# Designing a minibinder against the DH domain of Rho guanine nucleotide exchange factor 15

The target is the DH domain of human Rho guanine nucleotide exchange factor 15. Domains of this family activate Rho GTPases by promoting the exchange of GDP for GTP.

Target sequence: RMQESLFEVVTSEASYLRSLRLLTDTFVLSQALRDTLTPRDHHTLFSNVQRVQGVSERFLATLLSRVRSSPHISDLCDVVHAHAVGPFSVYVDYVRNQQYQEETYSRLMDTNVRFSAELRRLQSLPKCERLPLPSFLLLPFQRITRLRMLLQNILRQTEEGSSRQENAQKALGAVSKIIERCSAE

The starting design, a helical minibinder of 87 residues: ETEKERQAKAALRMVLFFLEETGDEEKAAKLYRDFFEVFIGDDEDFDFGELLKDFSPEEAAILKRLLEELAAEGDELFRRLARSVRQ

Co-folded model of the target and the binder:
Amino acid sequence: RMQESLFEVVTSEASYLRSLRLLTDTFVLSQALRDTLTPRDHHTLFSNVQRVQGVSERFLATLLSRVRSSPHISDLCDVVHAHAVGPFSVYVDYVRNQQYQEETYSRLMDTNVRFSAELRRLQSLPKCERLPLPSFLLLPFQRITRLRMLLQNILRQTEEGSSRQENAQKALGAVSKIIERCSAE
Amino acid sequence: ETEKERQAKAALRMVLFFLEETGDEEKAAKLYRDFFEVFIGDDEDFDFGELLKDFSPEEAAILKRLLEELAAEGDELFRRLARSVRQ
């Protein structure tokens, strides 16, 4: 059903943003973890994830401005399209740097005992639900691919020739271009 | 009324709508938690009790019940919010 698919765009973004805030609050902003790292390693490890979080915050806020209690959501794909052609460029930057993120993580785990000990402590906190840092770092790429899948589902449910179909096509095209740019390396 | 309050109310109405349409209380509680952590977080000045006044008594009772369930799980944010609503 169309309404369930539109709701899923909003609810999955909220879940994603919660996970991003957990990543930043627990790991990125941890002074104890930062004290185990050079500034360069901290920057490489976490990349522009705080900018990604800010984009998600504004995106979710805009999506919610379209949602009312009880009423049907008319459309959200124009909002998705607007973000995909501009603010979502932060996802390209993030994903293209993921290789350096992974290399830095592996090196730190192999060579920096203080980092690995503090990281294990942080990952054991109940709020992390036993997920390791690398799992959190994959979230932005997983989000844009899931968003593409949600838009494909919405497009299949639109009426031929409708404005909803046009908006879904534009949004899907723009998000697909983001994903292509992420994979171009 | 602040933008944060407006967004929080929209989010809570989505939780109520989801619960009414599906009956899935476990997922409704998860959605409630996700929205609150996103919009309220560590904002100690946020007055949830005042926010609930814009809901019907039946709606407010549901939202309070979900809040108590989350507080019982031990999360300090939801324990604090639950105390503020009881006053």

The site on the target is mostly helical. One stretch carries F7, V10, T11, A14, L17, R18 and R21, and another carries L60, L64 and V67, followed by a loop that includes S70 to I73. The binder faces it with helices 1 and 2.

Every structure and binding effect described here is computed, and none is measured. Each mutant is made from, and compared with, the reference, meaning the best design so far.

## 1. What does F17D do in helix 1?

Prediction: The mutant comes out behind. In the reference, binder F17 lies against target F7; with aspartate there, the binder cannot be placed reliably. Losing the ring may matter because little else in this design covers target F7. The starting design remains the reference.

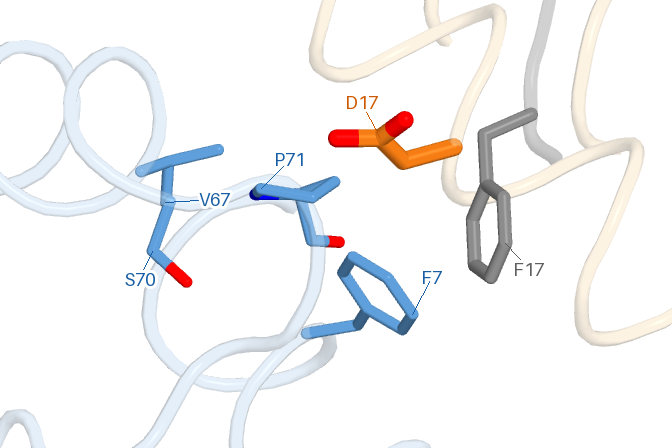
Binder mutation F17D, with the old side chain in gray, the new one in orange, and target F7, V67, S70 and P71 in blue. Here and below, any dashes link polar atoms that lie close in one sampled model; the text counts only contacts that most of the models share.

## 2. How does L51V, in helix 3, affect the design?

Prediction: The modelled interaction gets stronger. Neither leucine nor the smaller valine keeps a contact with the target, although binder F35 now reaches target V10. The effect may be indirect, and the contacts do not settle its cause. L51V is carried forward.

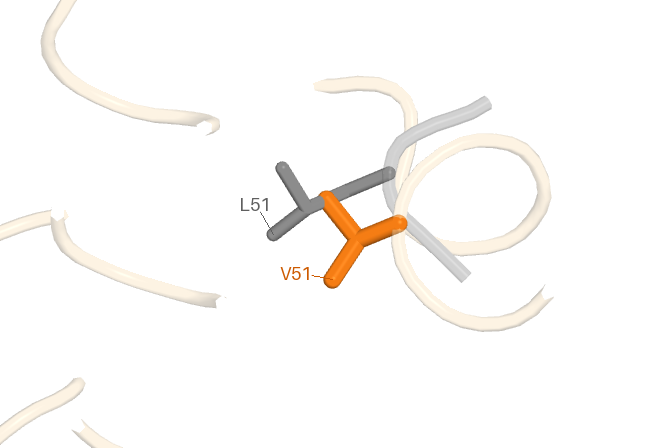
Binder mutation L51V, with no target residue near enough to be drawn.

## 3. What happens when V38E puts an acid in helix 2?

Prediction: This mutant falls far behind. Binder V38 rests against target L17 and R18, and its backbone forms a hydrogen bond with target R21. With glutamate, no dependable binding arrangement emerges. Nearby arginines might seem to invite an acid, but the side chain probably meets nonpolar surface, including the hydrocarbon stem of target R18. Valine stays.

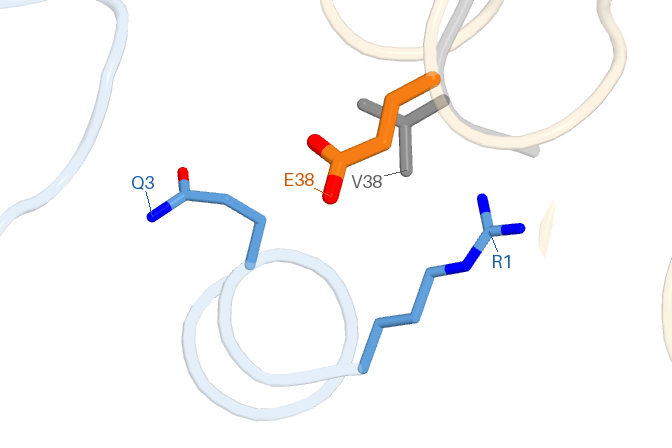
Binder mutation V38E, with the old binder laid onto the new pose and target R1 and Q3 drawn.

## 4. What comes of combining R33Q, D34G and V38D in helix 2?

Prediction: The modelled interaction gets much weaker, and the reference stands. The binder's placement becomes uncertain. R33Q removes a positive charge close to target R18, which could help in principle. However, D34G removes a salt bridge to that arginine and a contact with target S15, while V38D puts charge where valine meets target L17. Glycine also tends to destabilize helices. The loss cannot be assigned to any single mutation.

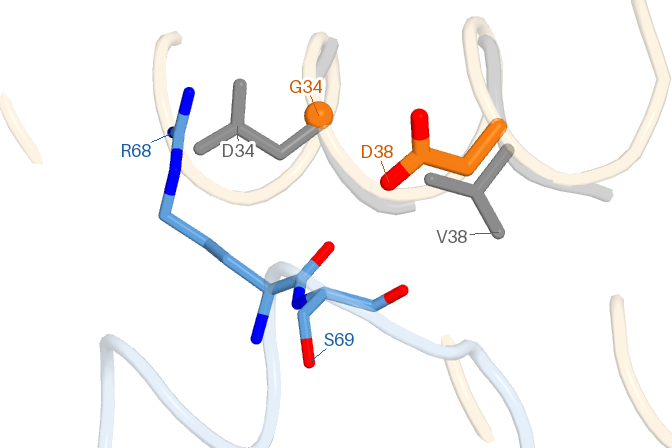
Binder mutations V38D and D34G, with the old binder superposed on the new pose and target R68 and S69 drawn.

## 5. How do F17W, K30A and D34S fare together?

Prediction: They come out far behind, and none is kept. In the reference, binder F17 touches target F7 and P71, binder K30 hydrogen-bonds to target S15, and binder D34 pairs with target R18. The mutant has no trustworthy pose to compare. A bulkier ring in helix 1, the shortened side chains in helix 2, or both could be responsible.

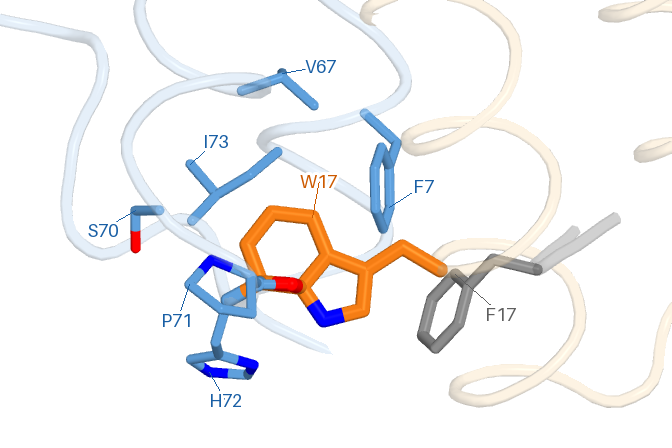
Binder mutation F17W beside target F7, V67 and S70 to I73.

## 6. What about F17L, L31S and D34Y?

Prediction: The result is a much weaker modelled interaction, so the reference is unchanged. F17L trims the side chain facing target F7 and P71, L31S replaces the nonpolar partner of target T11, and D34Y removes the charge paired with target R18. The new contacts cannot be read with confidence. Loss of binder D34 recurs in these combinations, which suggests that its salt bridge matters without isolating it.

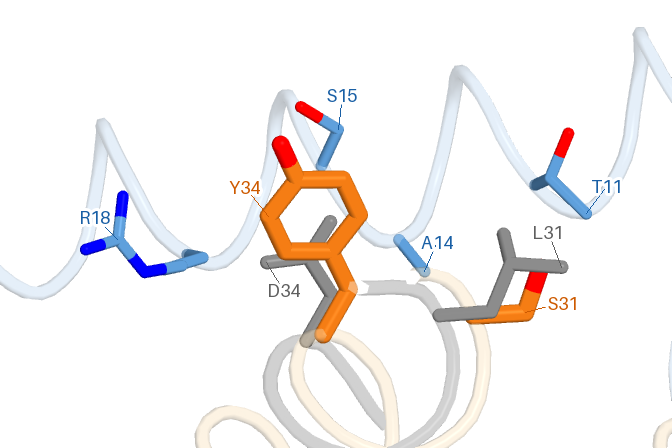
Binder mutations D34Y and L31S with target T11, A14, S15 and R18.

## 7. Where do M14F, V38I and E58D take the design?

Prediction: The mutant comes out far ahead, and all three mutations enter the reference. In helix 1, binder F14 keeps methionine's contacts with target F7, V10 and V67 and extends to T11 and L64. In helix 2, binder I38 keeps valine's contacts and adds target A14. Binder position 58, in helix 4, has no lasting contact before or after.

Nearby, binder F18 now meets target F7 and T11, and binder E21 meets target F7. Binder R33 no longer sits by the like charge of target R18, and binder D34 leaves target S15. Fuller nonpolar packing is a plausible explanation, though the credit belongs to the set.

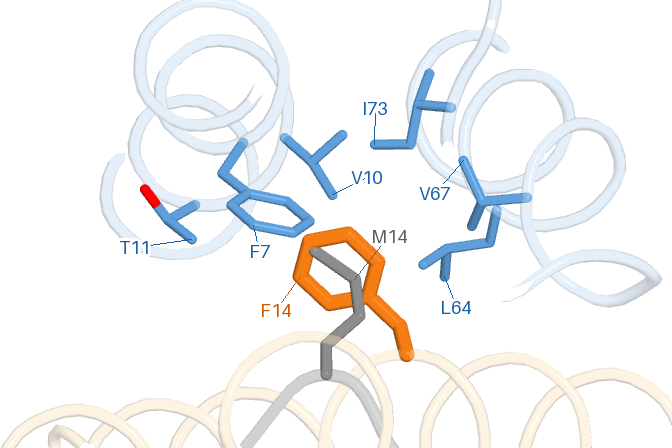
Binder mutation M14F among target F7, V10, T11, L64, V67 and I73.

## 8. What does the larger side chain of I38W do?

Prediction: The modelled interaction weakens sharply. Binder I38 fits against target A14, L17 and R18, whereas the tryptophan mutant finds no convincing placement. The indole ring is probably too large. Taken with the acidic variants, this suggests a space suited to a modest nonpolar side chain. Isoleucine stays.

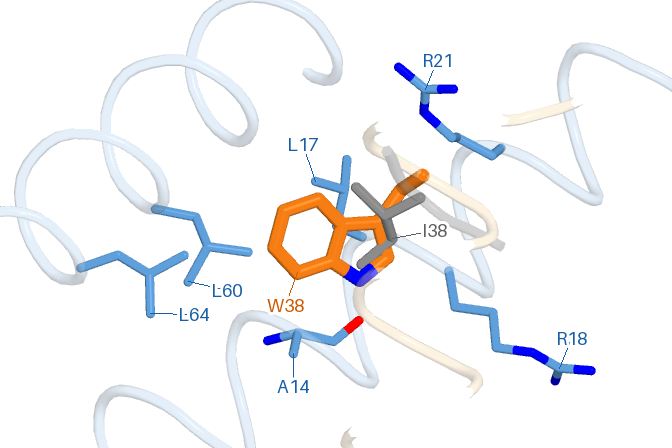
Binder mutation I38W with target A14, L17, R18, R21, L60 and L64.

## 9. How does F17L behave on its own?

Prediction: It edges slightly ahead and joins the reference. Binder L17 keeps the contacts with target F7, P71 and I73 but loses H72. An aromatic ring appears unnecessary here, although the contacts do not explain the small gain. The result hints that F17L is not the main problem in mutant 6, but the surrounding sequence differs.

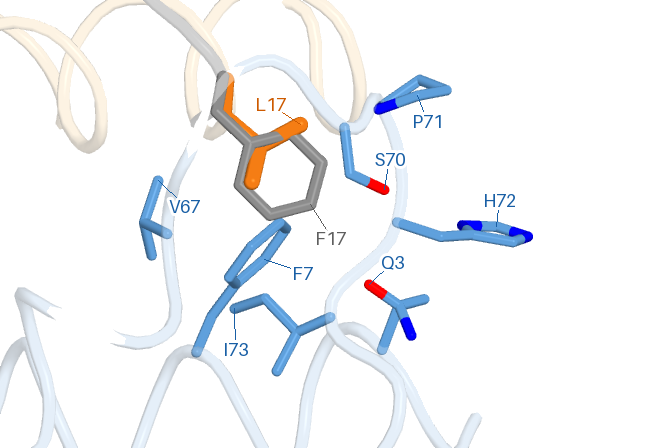
Binder mutation F17L with target Q3, F7, V67 and S70 to I73.

## 10. What follows from K27S, D34H and F35I in helix 2?

Prediction: The mutant lands far behind and is set aside. In the reference, binder K27 and D34 form salt bridges with target E8 and R18, respectively, and binder F35 nestles against target A14, L60 and L64.

The mutant sits differently. Its H34 lies against target F7, P71 and H72, hydrogen-bonding to target Q3 and the P71 backbone, while its S27 and I35 only graze target R68 and F7, respectively. Removing the charges and the ring together probably unseats helix 2.

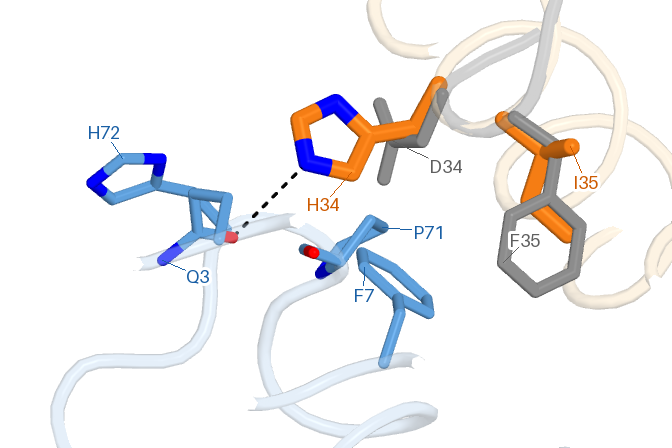
Binder mutations D34H and F35I, with the old binder overlaid on the new pose and target Q3, F7, P71 and H72 drawn.

## 11. What if the only mutation is K27H?

Prediction: The modelled interaction gets weaker. Histidine, shorter and mostly neutral, loses the salt bridge to target E8 and finds no stable partner. Binder A10 and L17 also lose touch with target L64 and P71, respectively. New contacts appear, including a hydrogen bond from binder K30 to target S15 and a salt bridge from binder R33 to target E129, but apparently do not compensate. Lysine stays.

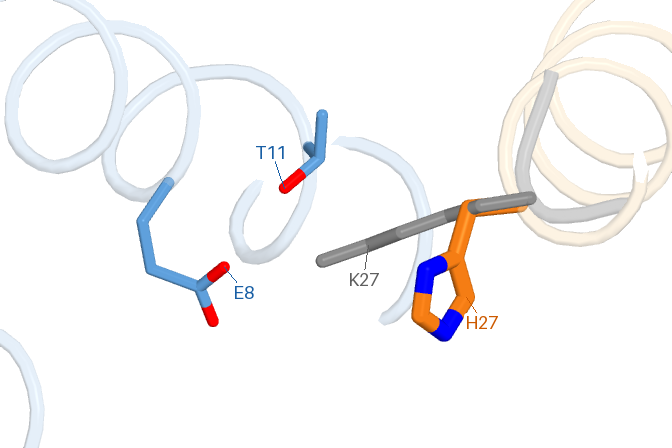
Binder mutation K27H with target E8 and T11.

## 12. What is the effect of L17D, F35L and L77E?

Prediction: The mutant comes out about level, and the reference is retained. Binder D17 still touches target F7 and P71 but loses I73. Binder L35 keeps target A14 but loses L60 and L64. Binder position 77, in helix 5, makes no persistent contact either way.

Binder R13, E20 and E21 gain contacts with target S69, P71 and Q3, respectively, which may offset the losses. Aspartate at binder position 17 seems better tolerated than in mutant 1, perhaps because more of helix 1 now covers target F7.

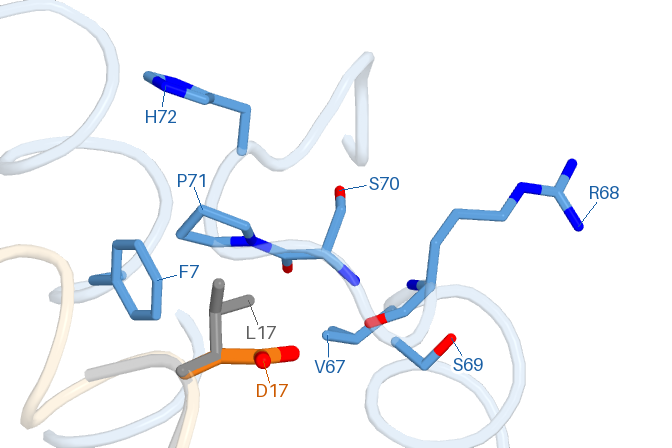
Binder mutation L17D with target F7 and V67 to H72.

## 13. How does F18T, in helix 1, compare?

Prediction: It trails by a wide margin and is not kept. Binder F18 spans target F7 and T11, while the smaller, more polar threonine reaches only F7. Binder L17, T22 and E37 also lose their packing against target I73, F7 and R18, respectively, though binder E21 gains a hydrogen bond to target H72. The ring probably helps seat the surrounding interface.

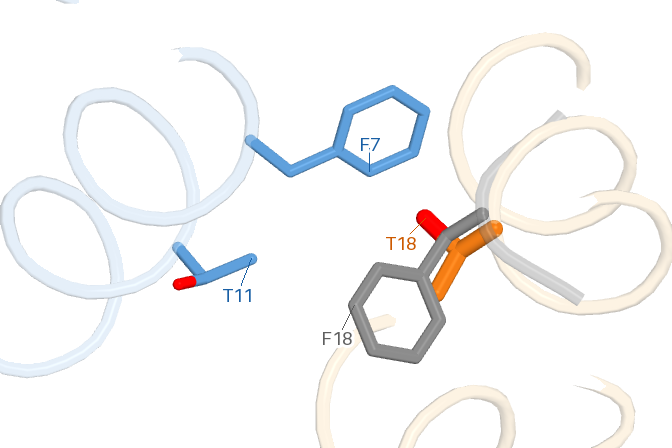
Binder mutation F18T with target F7 and T11.

## 14. What do L17K, F18Y and E21Y do in helix 1?

Prediction: The modelled interaction gets stronger, and all three are adopted. Binder K17 keeps target F7, trades packing against P71 and I73 for V67, and hydrogen-bonds to the backbone of target S70 and P71. Lysine may suit this spot because its stem is nonpolar and its tip can donate to backbone carbonyls.

Binder Y18 preserves the ring's contacts with target F7 and T11, and binder Y21 extends from target F7 to Q3 and E4. Elsewhere, binder D34 gains target A14 and binder T22 loses target F7. The share of each mutation is unknown.

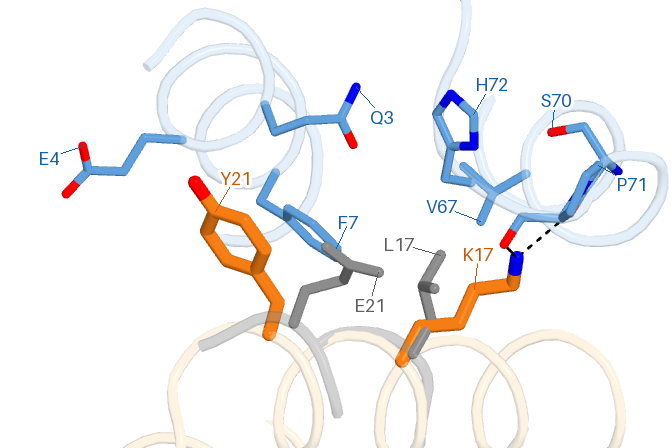
Binder mutations L17K and E21Y with target Q3, E4, F7, V67 and S70 to H72.

## What does this target want from a binder?

Mutant 14 is the best design overall. It carries M14F, F17K, F18Y, E21Y, V38I, L51V and E58D, comes out far ahead of the start in the prediction, and has a confidently modelled interface.

Final sequence: ETEKERQAKAALRFVLKYLEYTGDEEKAAKLYRDFFEIFIGDDEDFDFGEVLKDFSPDEAAILKRLLEELAAEGDELFRRLARSVRQ

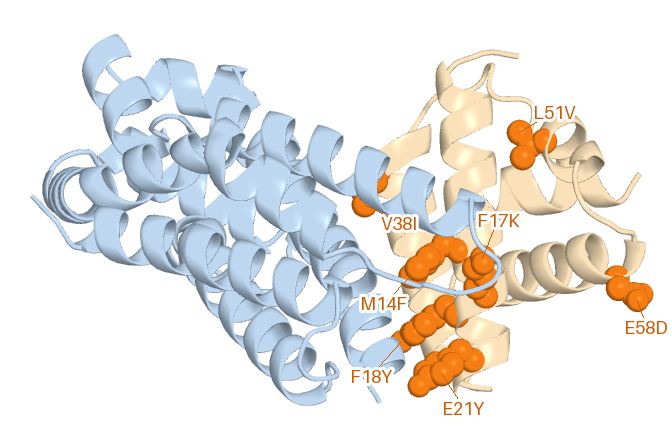
The whole final complex, with the target in pale blue, the binder in pale orange and side chains that differ from the start as orange spheres.

On binder helix 1, the predictions favor aromatic side chains around target F7: phenylalanine at 14, phenylalanine or tyrosine at 18, and tyrosine at 21. Of these, only the need for a large residue at 18 is tested alone. Binder position 17 is more permissive, accepting leucine or a lysine that reaches the target's loop backbone.

On binder helix 2, they favor valine or isoleucine at 38, with nonpolar L31, F35 and F39 covering target T11, A14, L60 and L64. Leucine at binder position 35 is tolerated in one combination, and binder F39 is never varied. Complementary charges border this surface, with binder D34 and E37 pairing with target R18, and lysine preferred to histidine at binder position 27, where it can reach target E8.

The predictions argue against an acid or tryptophan at binder position 38, threonine at 18, and combinations that remove binder D34 along with other interface side chains.